Review of a minibinder series against a universal stress protein

The starting design is a 74-residue minibinder that lays its first strand alongside the last strand of its target, a universal stress protein from Burkholderiales, and rests its second helix on the neighboring surface. All structures and outcomes here are computed predictions, and none has been tested by experiment.

Target sequence: MFKTILVPTDGSELSEKSIRGAVELAKLAGGRIIAISVAEPYPFTPSVEGAFAPDLNLYEKQMQKFAEMHVEKVAEIAAKAGVPCETHVAHSFNPYEEIVNAAREHHCDVILMASHGRKGLNKLFIGSETQKVLAHSSIPVMVFR

Starting binder sequence: GFKLQIILKSFSEKFIRDVAAGLKEELKDNKNIRIEYEDDGARTGRYFIHIFLKSARYTYDYLKALLKLLRARE

Backbone model:
């Protein structure tokens, strides 16, 4: 149990704590890491009457590059610790769906992720995407905050 | 103060309750880690363990205790 670990990452400083926790868990359990970063698509749809915006293609390439950098950081930390790691990038307006689906697809048995929330208020400790993962995951979830 | 919180959630009340009790016993002498159980009631089907760590360096102690308990179950 807790041998195939899904690690969503957005490149934040708090994400580093969940990544390092995942690497420690995998080392202790003899497990492996599935890293995922979910890039947001271009937030505005060109009008049906509007011109193509070349910026759409540049935006999508930049978001792909950022997402790749984020999962490559997980892979780098895992490799230094001798932990197997696969990396994945997805594009979606609903990151929680991609996270839950990746956990199912790769047969993960735990999700380790970070959440930004207000300090000192129990009711407000968990961000909205993390709350959605907690609500929709069929496997245990560990949230670092 | 405590600088890191880890929240462990599962839909299995028995799993979370057994793990919370085991963590409290295994880590009872560790002043850098505090374990709290939260029952979100039967209405949501969510059961939580809050693991408060004085710093990220105590993550290892928590994970080691957790895996010991999980292996003892099977």
């Amino acid at each position: 149990m807790f041998k195939t670990i899904l690690v969503p990452t957005d490149g934040s400083e708090l994400s580093e704590k969940s990544i390092r926790g995942a690497v420690e868990l995998a080392k202790l359990a003899g497990g492996r890491i599935i890293a995922i970063s979910v890039a947001e698509p271009y937030p505005f749809t060109p009008s049906v009457e509007g011109a193509f915006a070349p910026d759409l293609n540049l935006y999508e390439k930049q978001m792909q590059k950022f997402a790749e950098m984020h999962v490559e950081k997980v892979a780098e930390i895992a490799a230094k610790a001798g932990v197997p790691c696969e990396t994945h990038v997805a594009h979606s307006f609903n990151p929680y769906e991609e996270i839950v689906n990746a956990a199912r697809e790769h047969h993960c048995d735990v999700i380790l992720m970070a959440s930004h929330g207000r300090k000192g208020l129990n009711k407000l400790f968990i961000g909205s995407e993390t709350q959605k993962v907690l609500a929709h995951s069929s496997i245990p979830v560990m949230v670092f905050r | 103060g405590f600088k890191l919180q880890i929240i462990l959630k599962s839909f299995s009340e028995k799993f979370i309750r057994d793990v919370a009790a085991g963590l409290k016993e295994e880590l009872k002498d560790n002043k850098n880690i505090r374990i709290e159980y939260e029952d979100d009631g039967a209405r949501t089907g969510r059961y939580f363990i809050h693991i408060f760590l004085k710093s990220a360096r105590y993550t290892y102690d928590y994970l080691k205790a957790l895996l010991k308990l999980l292996r003892a179950r099977e």

Along the paired strands, binder Gln5, Ile7 and Lys9 make backbone hydrogen bonds with target Arg145, Val143 and Val141, while binder Ile6 lies against target Met142 and Phe144. From the binder helix, Leu63 and Leu67 cover the target helix around Leu25, and Leu66 and Leu70 meet target Phe2. Each trial alters the best design so far and is compared with it.

Trial 1 is R46K. Should it be adopted, the target is predicted to be held far more weakly. Binder Arg46 sits in a loop and only grazes target Ala135, yet with lysine there the binder cannot be placed reliably. The positive charge is kept, and so faint a contact does not explain the loss.

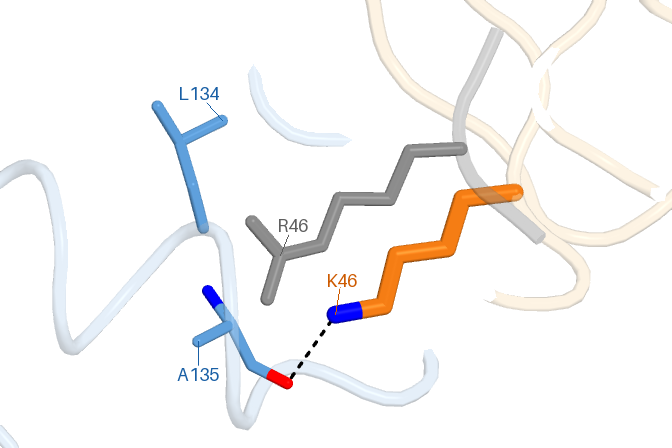
R46K beside target Leu134 and Ala135, with the old side chain in gray, the new one in orange and target residues in blue. These views use one predicted model apiece and draw its polar contacts as dashes; the text goes by what most predictions agree on, which may be fewer bonds.

For the R71L variant in trial 2, the predicted strength of binding shrinks sharply. Arg71, late in the binder's second helix, donates a hydrogen bond to the backbone of target Leu28. A leucine side chain cannot do that, which may be why the variant has no dependable position on the target.

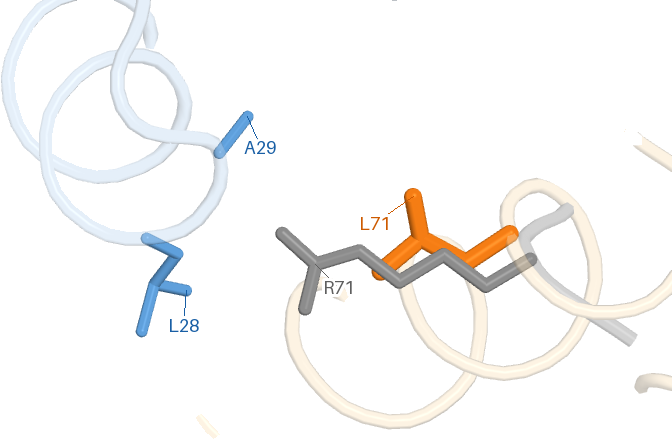
R71L near target Leu28 and Ala29.

After Y62D in trial 3, modelled binding deteriorates greatly. Tyr62 on the binder helix lies against target Met142, whereas the aspartate variant has no well-defined docking. An aromatic ring is a good partner for methionine, and a short, charged side chain probably cannot cover the same nonpolar surface.

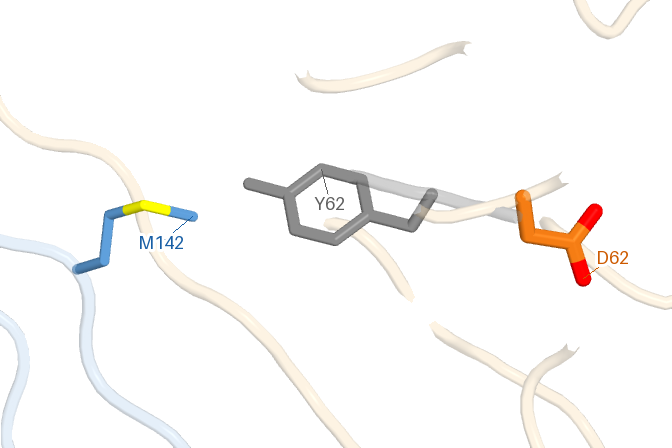
Y62D near target Met142.

Trial 4 combines Y62A and R71V, and expected binding is much diminished. Neither new residue keeps a consistent contact, so their predecessors' holds on target Met142 and the Leu28 backbone are gone. Binder Leu4 also leaves target Phe144, and binder Leu63 leaves target Glu24 and Leu25. A new hydrogen bond from binder Glu74 to the backbone of target Met1 apparently does not compensate.

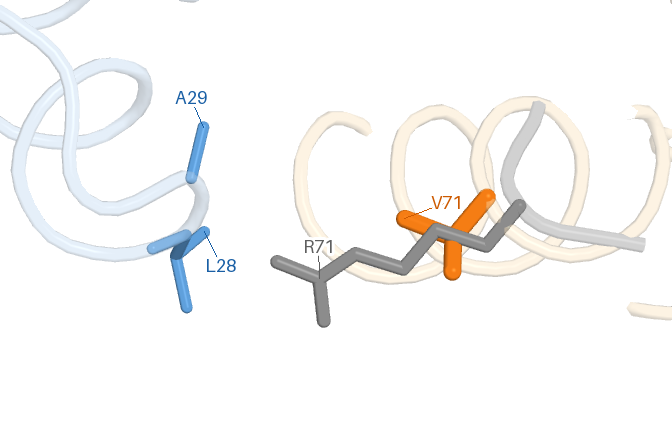
R71V, one change of the pair, near target Leu28 and Ala29.

If Q5T is adopted, as in trial 5, the binder is expected to hold the target much more loosely. Binder Gln5 pairs with the backbone of target Arg145, and also lies along that residue and makes a further hydrogen bond to it. With threonine the placement becomes uncertain. Threonine generally suits strands, so the likelier problem is losing glutamine's long reach with a polar tip.

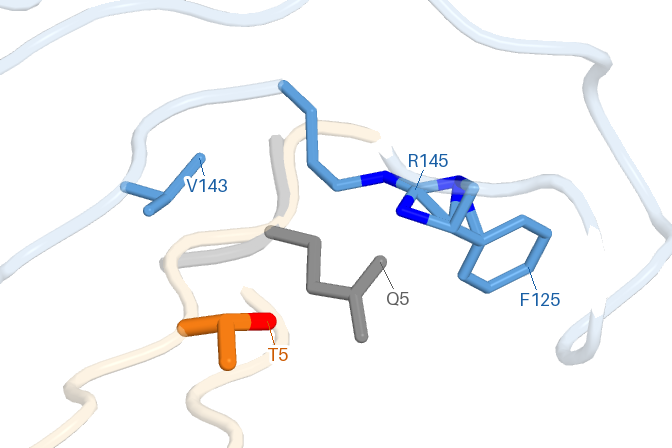
Q5T, laid onto the earlier design's pose, with target Phe125, Val143 and Arg145.

For L8Y in trial 6, computed binding strength falls steeply. Leu8, on the binder's first strand, lightly brushes target Phe2, Pro140, Val141 and Met142. The tyrosine variant yields no trustworthy complex, perhaps because this nonpolar recess has little room for a large ring.

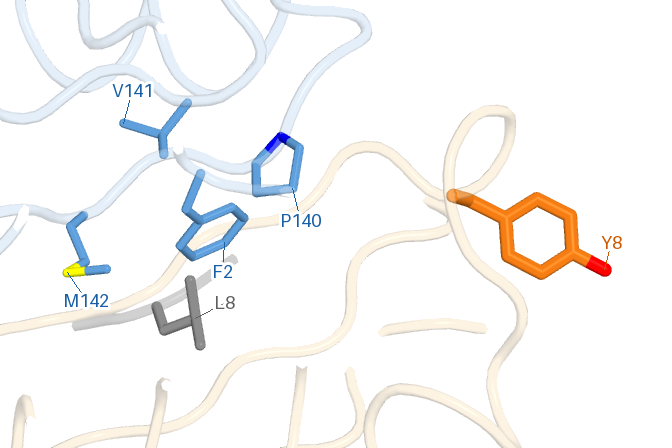
L8Y, laid onto the earlier design's pose, with target Phe2, Pro140, Val141 and Met142.

Trial 7 makes R71V alone, and predicted binding deteriorates severely. Valine cannot replace the hydrogen bond from binder Arg71 to the backbone of target Leu28, and it is also a poor helix former. No clear binding mode remains. This change is therefore damaging without Y62A, whose own cost is unknown.

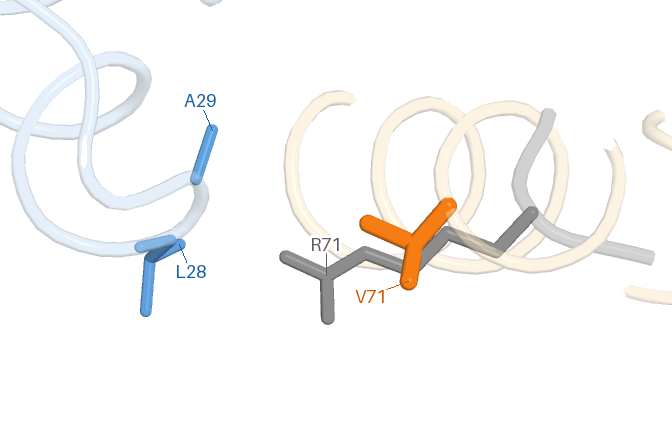
R71V near target Leu28 and Ala29.

Trial 8 is the S10N mutant, with modelled binding greatly diminished. Ser10 ends the binder's first strand and only skims target Pro140. With asparagine, the binder's position is unresolved. The larger side chain might crowd this spot, but the contacts offer no clear explanation.

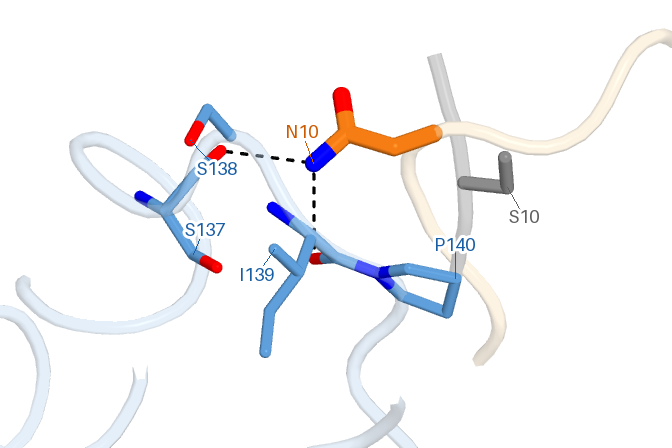
S10N with target Ser137, Ser138, Ile139 and Pro140.

Should I7V and T59D be adopted together, as in trial 9, the predicted hold on the target is far weaker. Binder Ile7 rests against target Ile126 and Arg145, and Thr59 on the binder helix against target Phe144. The variant has no reliable docking. Shortening one side chain and putting a charge beside an aromatic ring could each hurt, and the trial does not separate them.

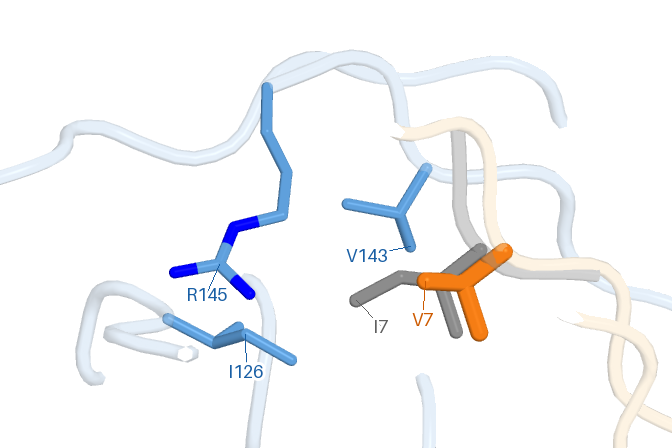
I7V with target Ile126, Val143 and Arg145.

For the L70K variant in trial 10, the expected strength of binding shrinks. Binder Leu70 sits against target Phe2, while lysine makes no lasting contact. Binder Leu67 now reaches Phe2 and binder Phe15 meets target Pro140, but these gains seem insufficient. The phenyl ring probably favors an uncharged, hydrophobic neighbor.

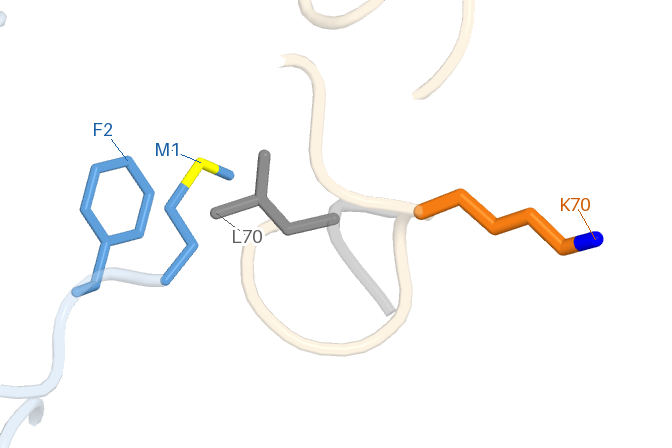
L70K near target Met1 and Phe2.

After L8W and Y62L in trial 11, computed binding is far poorer. Both binder positions originally border target Met142, Leu8 lightly and Tyr62 more closely, and the variant cannot be located with confidence. Tryptophan may crowd the site, as suspected for tyrosine at position 8, though losing the ring at position 62 could also contribute.

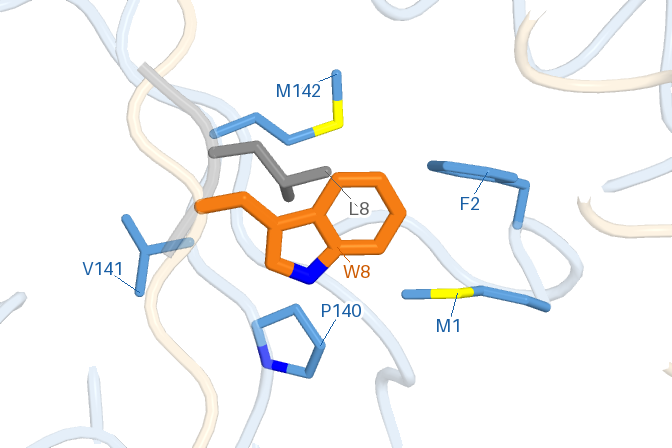
L8W with target Met1, Phe2, Pro140, Val141 and Met142.

Trial 12 pairs Q5F with T59V, and predicted binding is heavily diminished. Phenylalanine lacks the amide that binder Gln5 offers target Arg145, while valine removes the hydroxyl of binder Thr59 beside target Phe144. No settled arrangement emerges. The first change is chemically more drastic, but neither can be singled out.

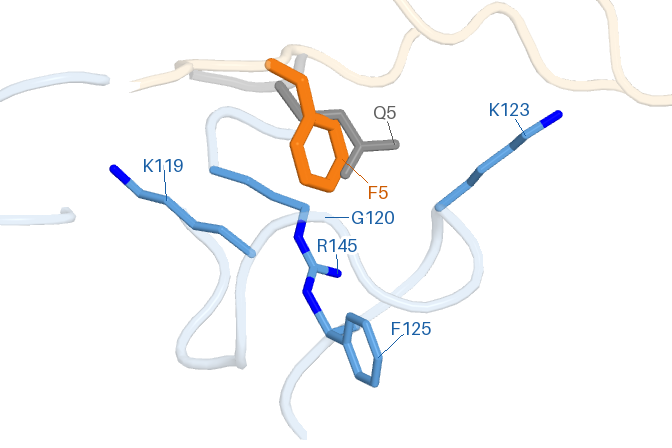
Q5F with target Lys119, Gly120, Lys123, Phe125 and Arg145.

Trial 13 makes I7E and L70E. With both adopted, the target is expected to be held far more weakly. Binder Glu7 keeps the backbone bond to target Val143 and forms a salt bridge with target Arg145, but loses target Ile126, and binder Gln5 gives up its side-chain hydrogen bond to Arg145. Binder Glu70 lies against target Met1 and Phe2, and binder Leu67 also reaches Phe2. Placing charges against nonpolar surface may cost more than the salt bridge returns.

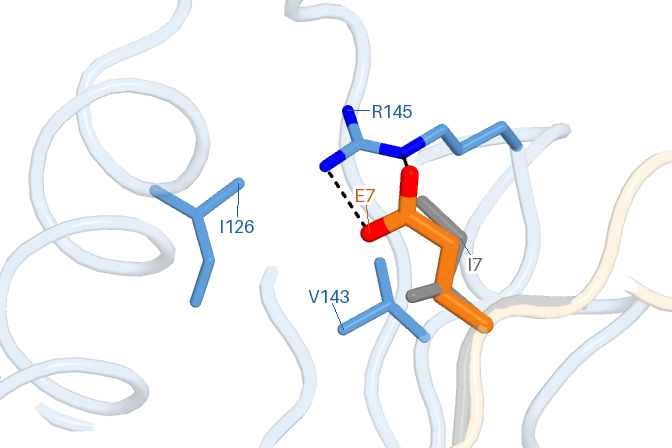
I7E with target Ile126, Val143 and Arg145.

For Q5M in trial 14, modelled binding strength drops a long way. Methionine has about the reach of binder Gln5 but cannot reproduce its side-chain hydrogen bonding to target Arg145, and the docking becomes unreliable. Together with the threonine and phenylalanine variants, this suggests that the amide matters. The starting design is still the best design so far.

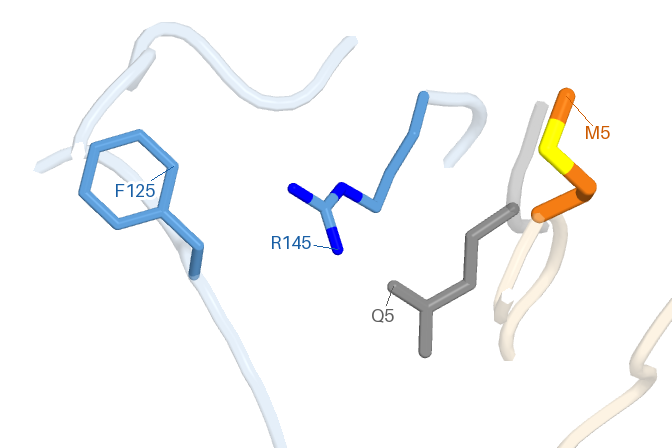
Q5M near target Phe125 and Arg145.

After R46L in trial 15, predicted binding improves greatly. Where arginine grazed target Ala135, binder Leu46 lightly touches both Leu134 and Ala135. The larger differences lie elsewhere: binder Lys9, Phe11 and Phe15 settle against target Val141, Ser138 and Pro140, respectively, while binder Leu4 leaves target Phe144. A nonpolar loop residue may let this side of the binder seat better than arginine or lysine allows. R46L is carried forward.

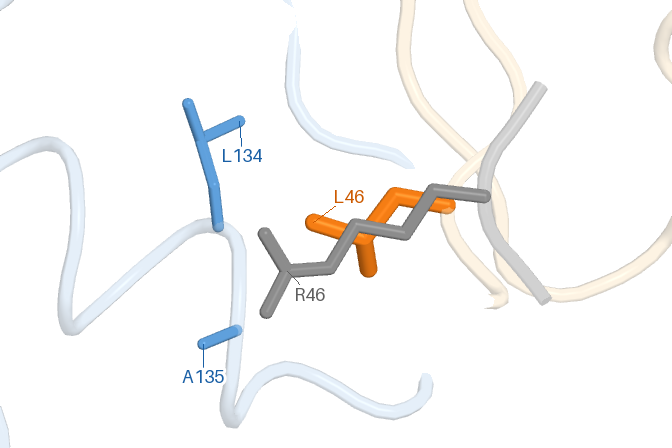
R46L beside target Leu134 and Ala135.

Trial 16 adds L4D and L46M, and expected binding is enhanced. Binder Leu4, on the first strand, only brushes target Lys17 and Arg145 by this stage, whereas Asp4 forms a salt bridge with Lys17. Binder Met46 turns a light touch on target Leu134 into close packing, and binder Phe15 gains target Met1. Both the charge pairing and the longer nonpolar side chain plausibly help, though their shares are unknown. Both changes are kept.

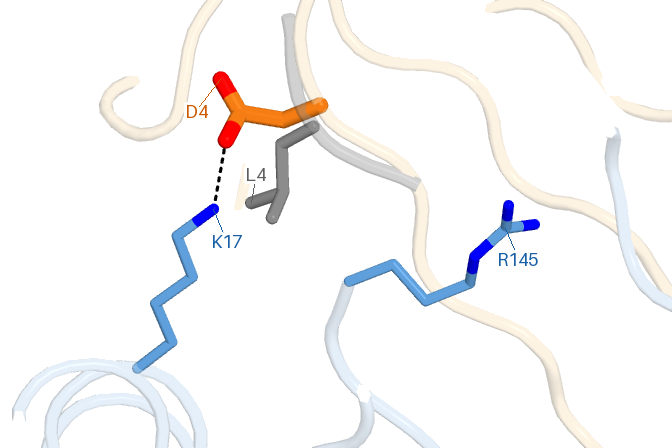
L4D with target Lys17 and Arg145.

Should F48I and L63V be adopted, as in trial 17, the target is predicted to be held more weakly. Position 48, on the binder's third strand, has no regular target contact with either residue. Binder Leu63 spans target Gly21, Glu24, Leu25 and Met142, while valine reaches only Leu25. That lost coverage is a plausible cause, although F48I could affect the binder's own fold. Neither change is kept.

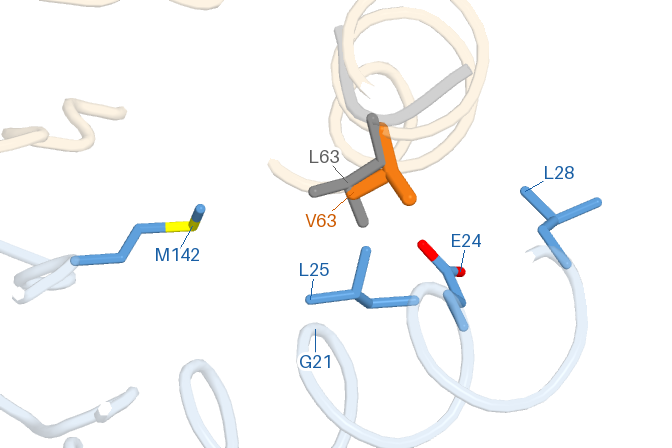
L63V with target Gly21, Glu24, Leu25, Leu28 and Met142.

The best design overall comes from trial 16. It differs from the start by L4D and R46M and is predicted to bind far better.

Final binder sequence: GFKDQIILKSFSEKFIRDVAAGLKEELKDNKNIRIEYEDDGARTGMYFIHIFLKSARYTYDYLKALLKLLRARE

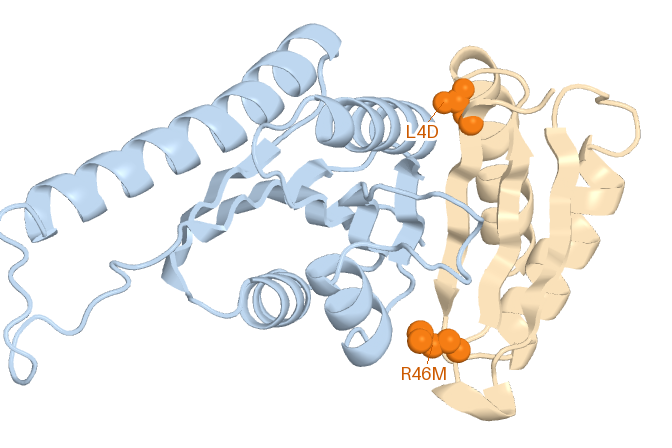
The whole final complex, with the target in pale blue, the binder in pale orange and side chains that differ from the start as orange spheres.

The predictions favor a binder that pairs its strand with target Val141, Val143 and Arg145 through positions 9, 7 and 5. On that strand they favor glutamine at 5 and aliphatic side chains at 6, 7 and 8, with Lys9 bonding to the backbone of target Leu134 and Ser137. Aspartate at 4 complements target Lys17, though it was tested only in a pair. The clearest gain comes from a nonpolar residue at binder position 46, near target Leu134, accompanied by packing from binder Phe11 and Phe15.

On the binder helix, the predictions favor Tyr62 against target Met142 and leucines at 63, 66, 67 and 70 over the patch around target Phe2, Leu25 and Leu28. Arginine at 71 does better than leucine or valine in the starting design, but its role is uncertain, since in the final complex it lacks the bond to target Leu28 and sits near the like charge of target Lys3. The changes to avoid in the binder are replacing Gln5, large rings at 8, asparagine at 10, positive charge at 46, charges facing the nonpolar surface at 62 and 70, and possibly a charge at 7 or a shorter side chain at 63.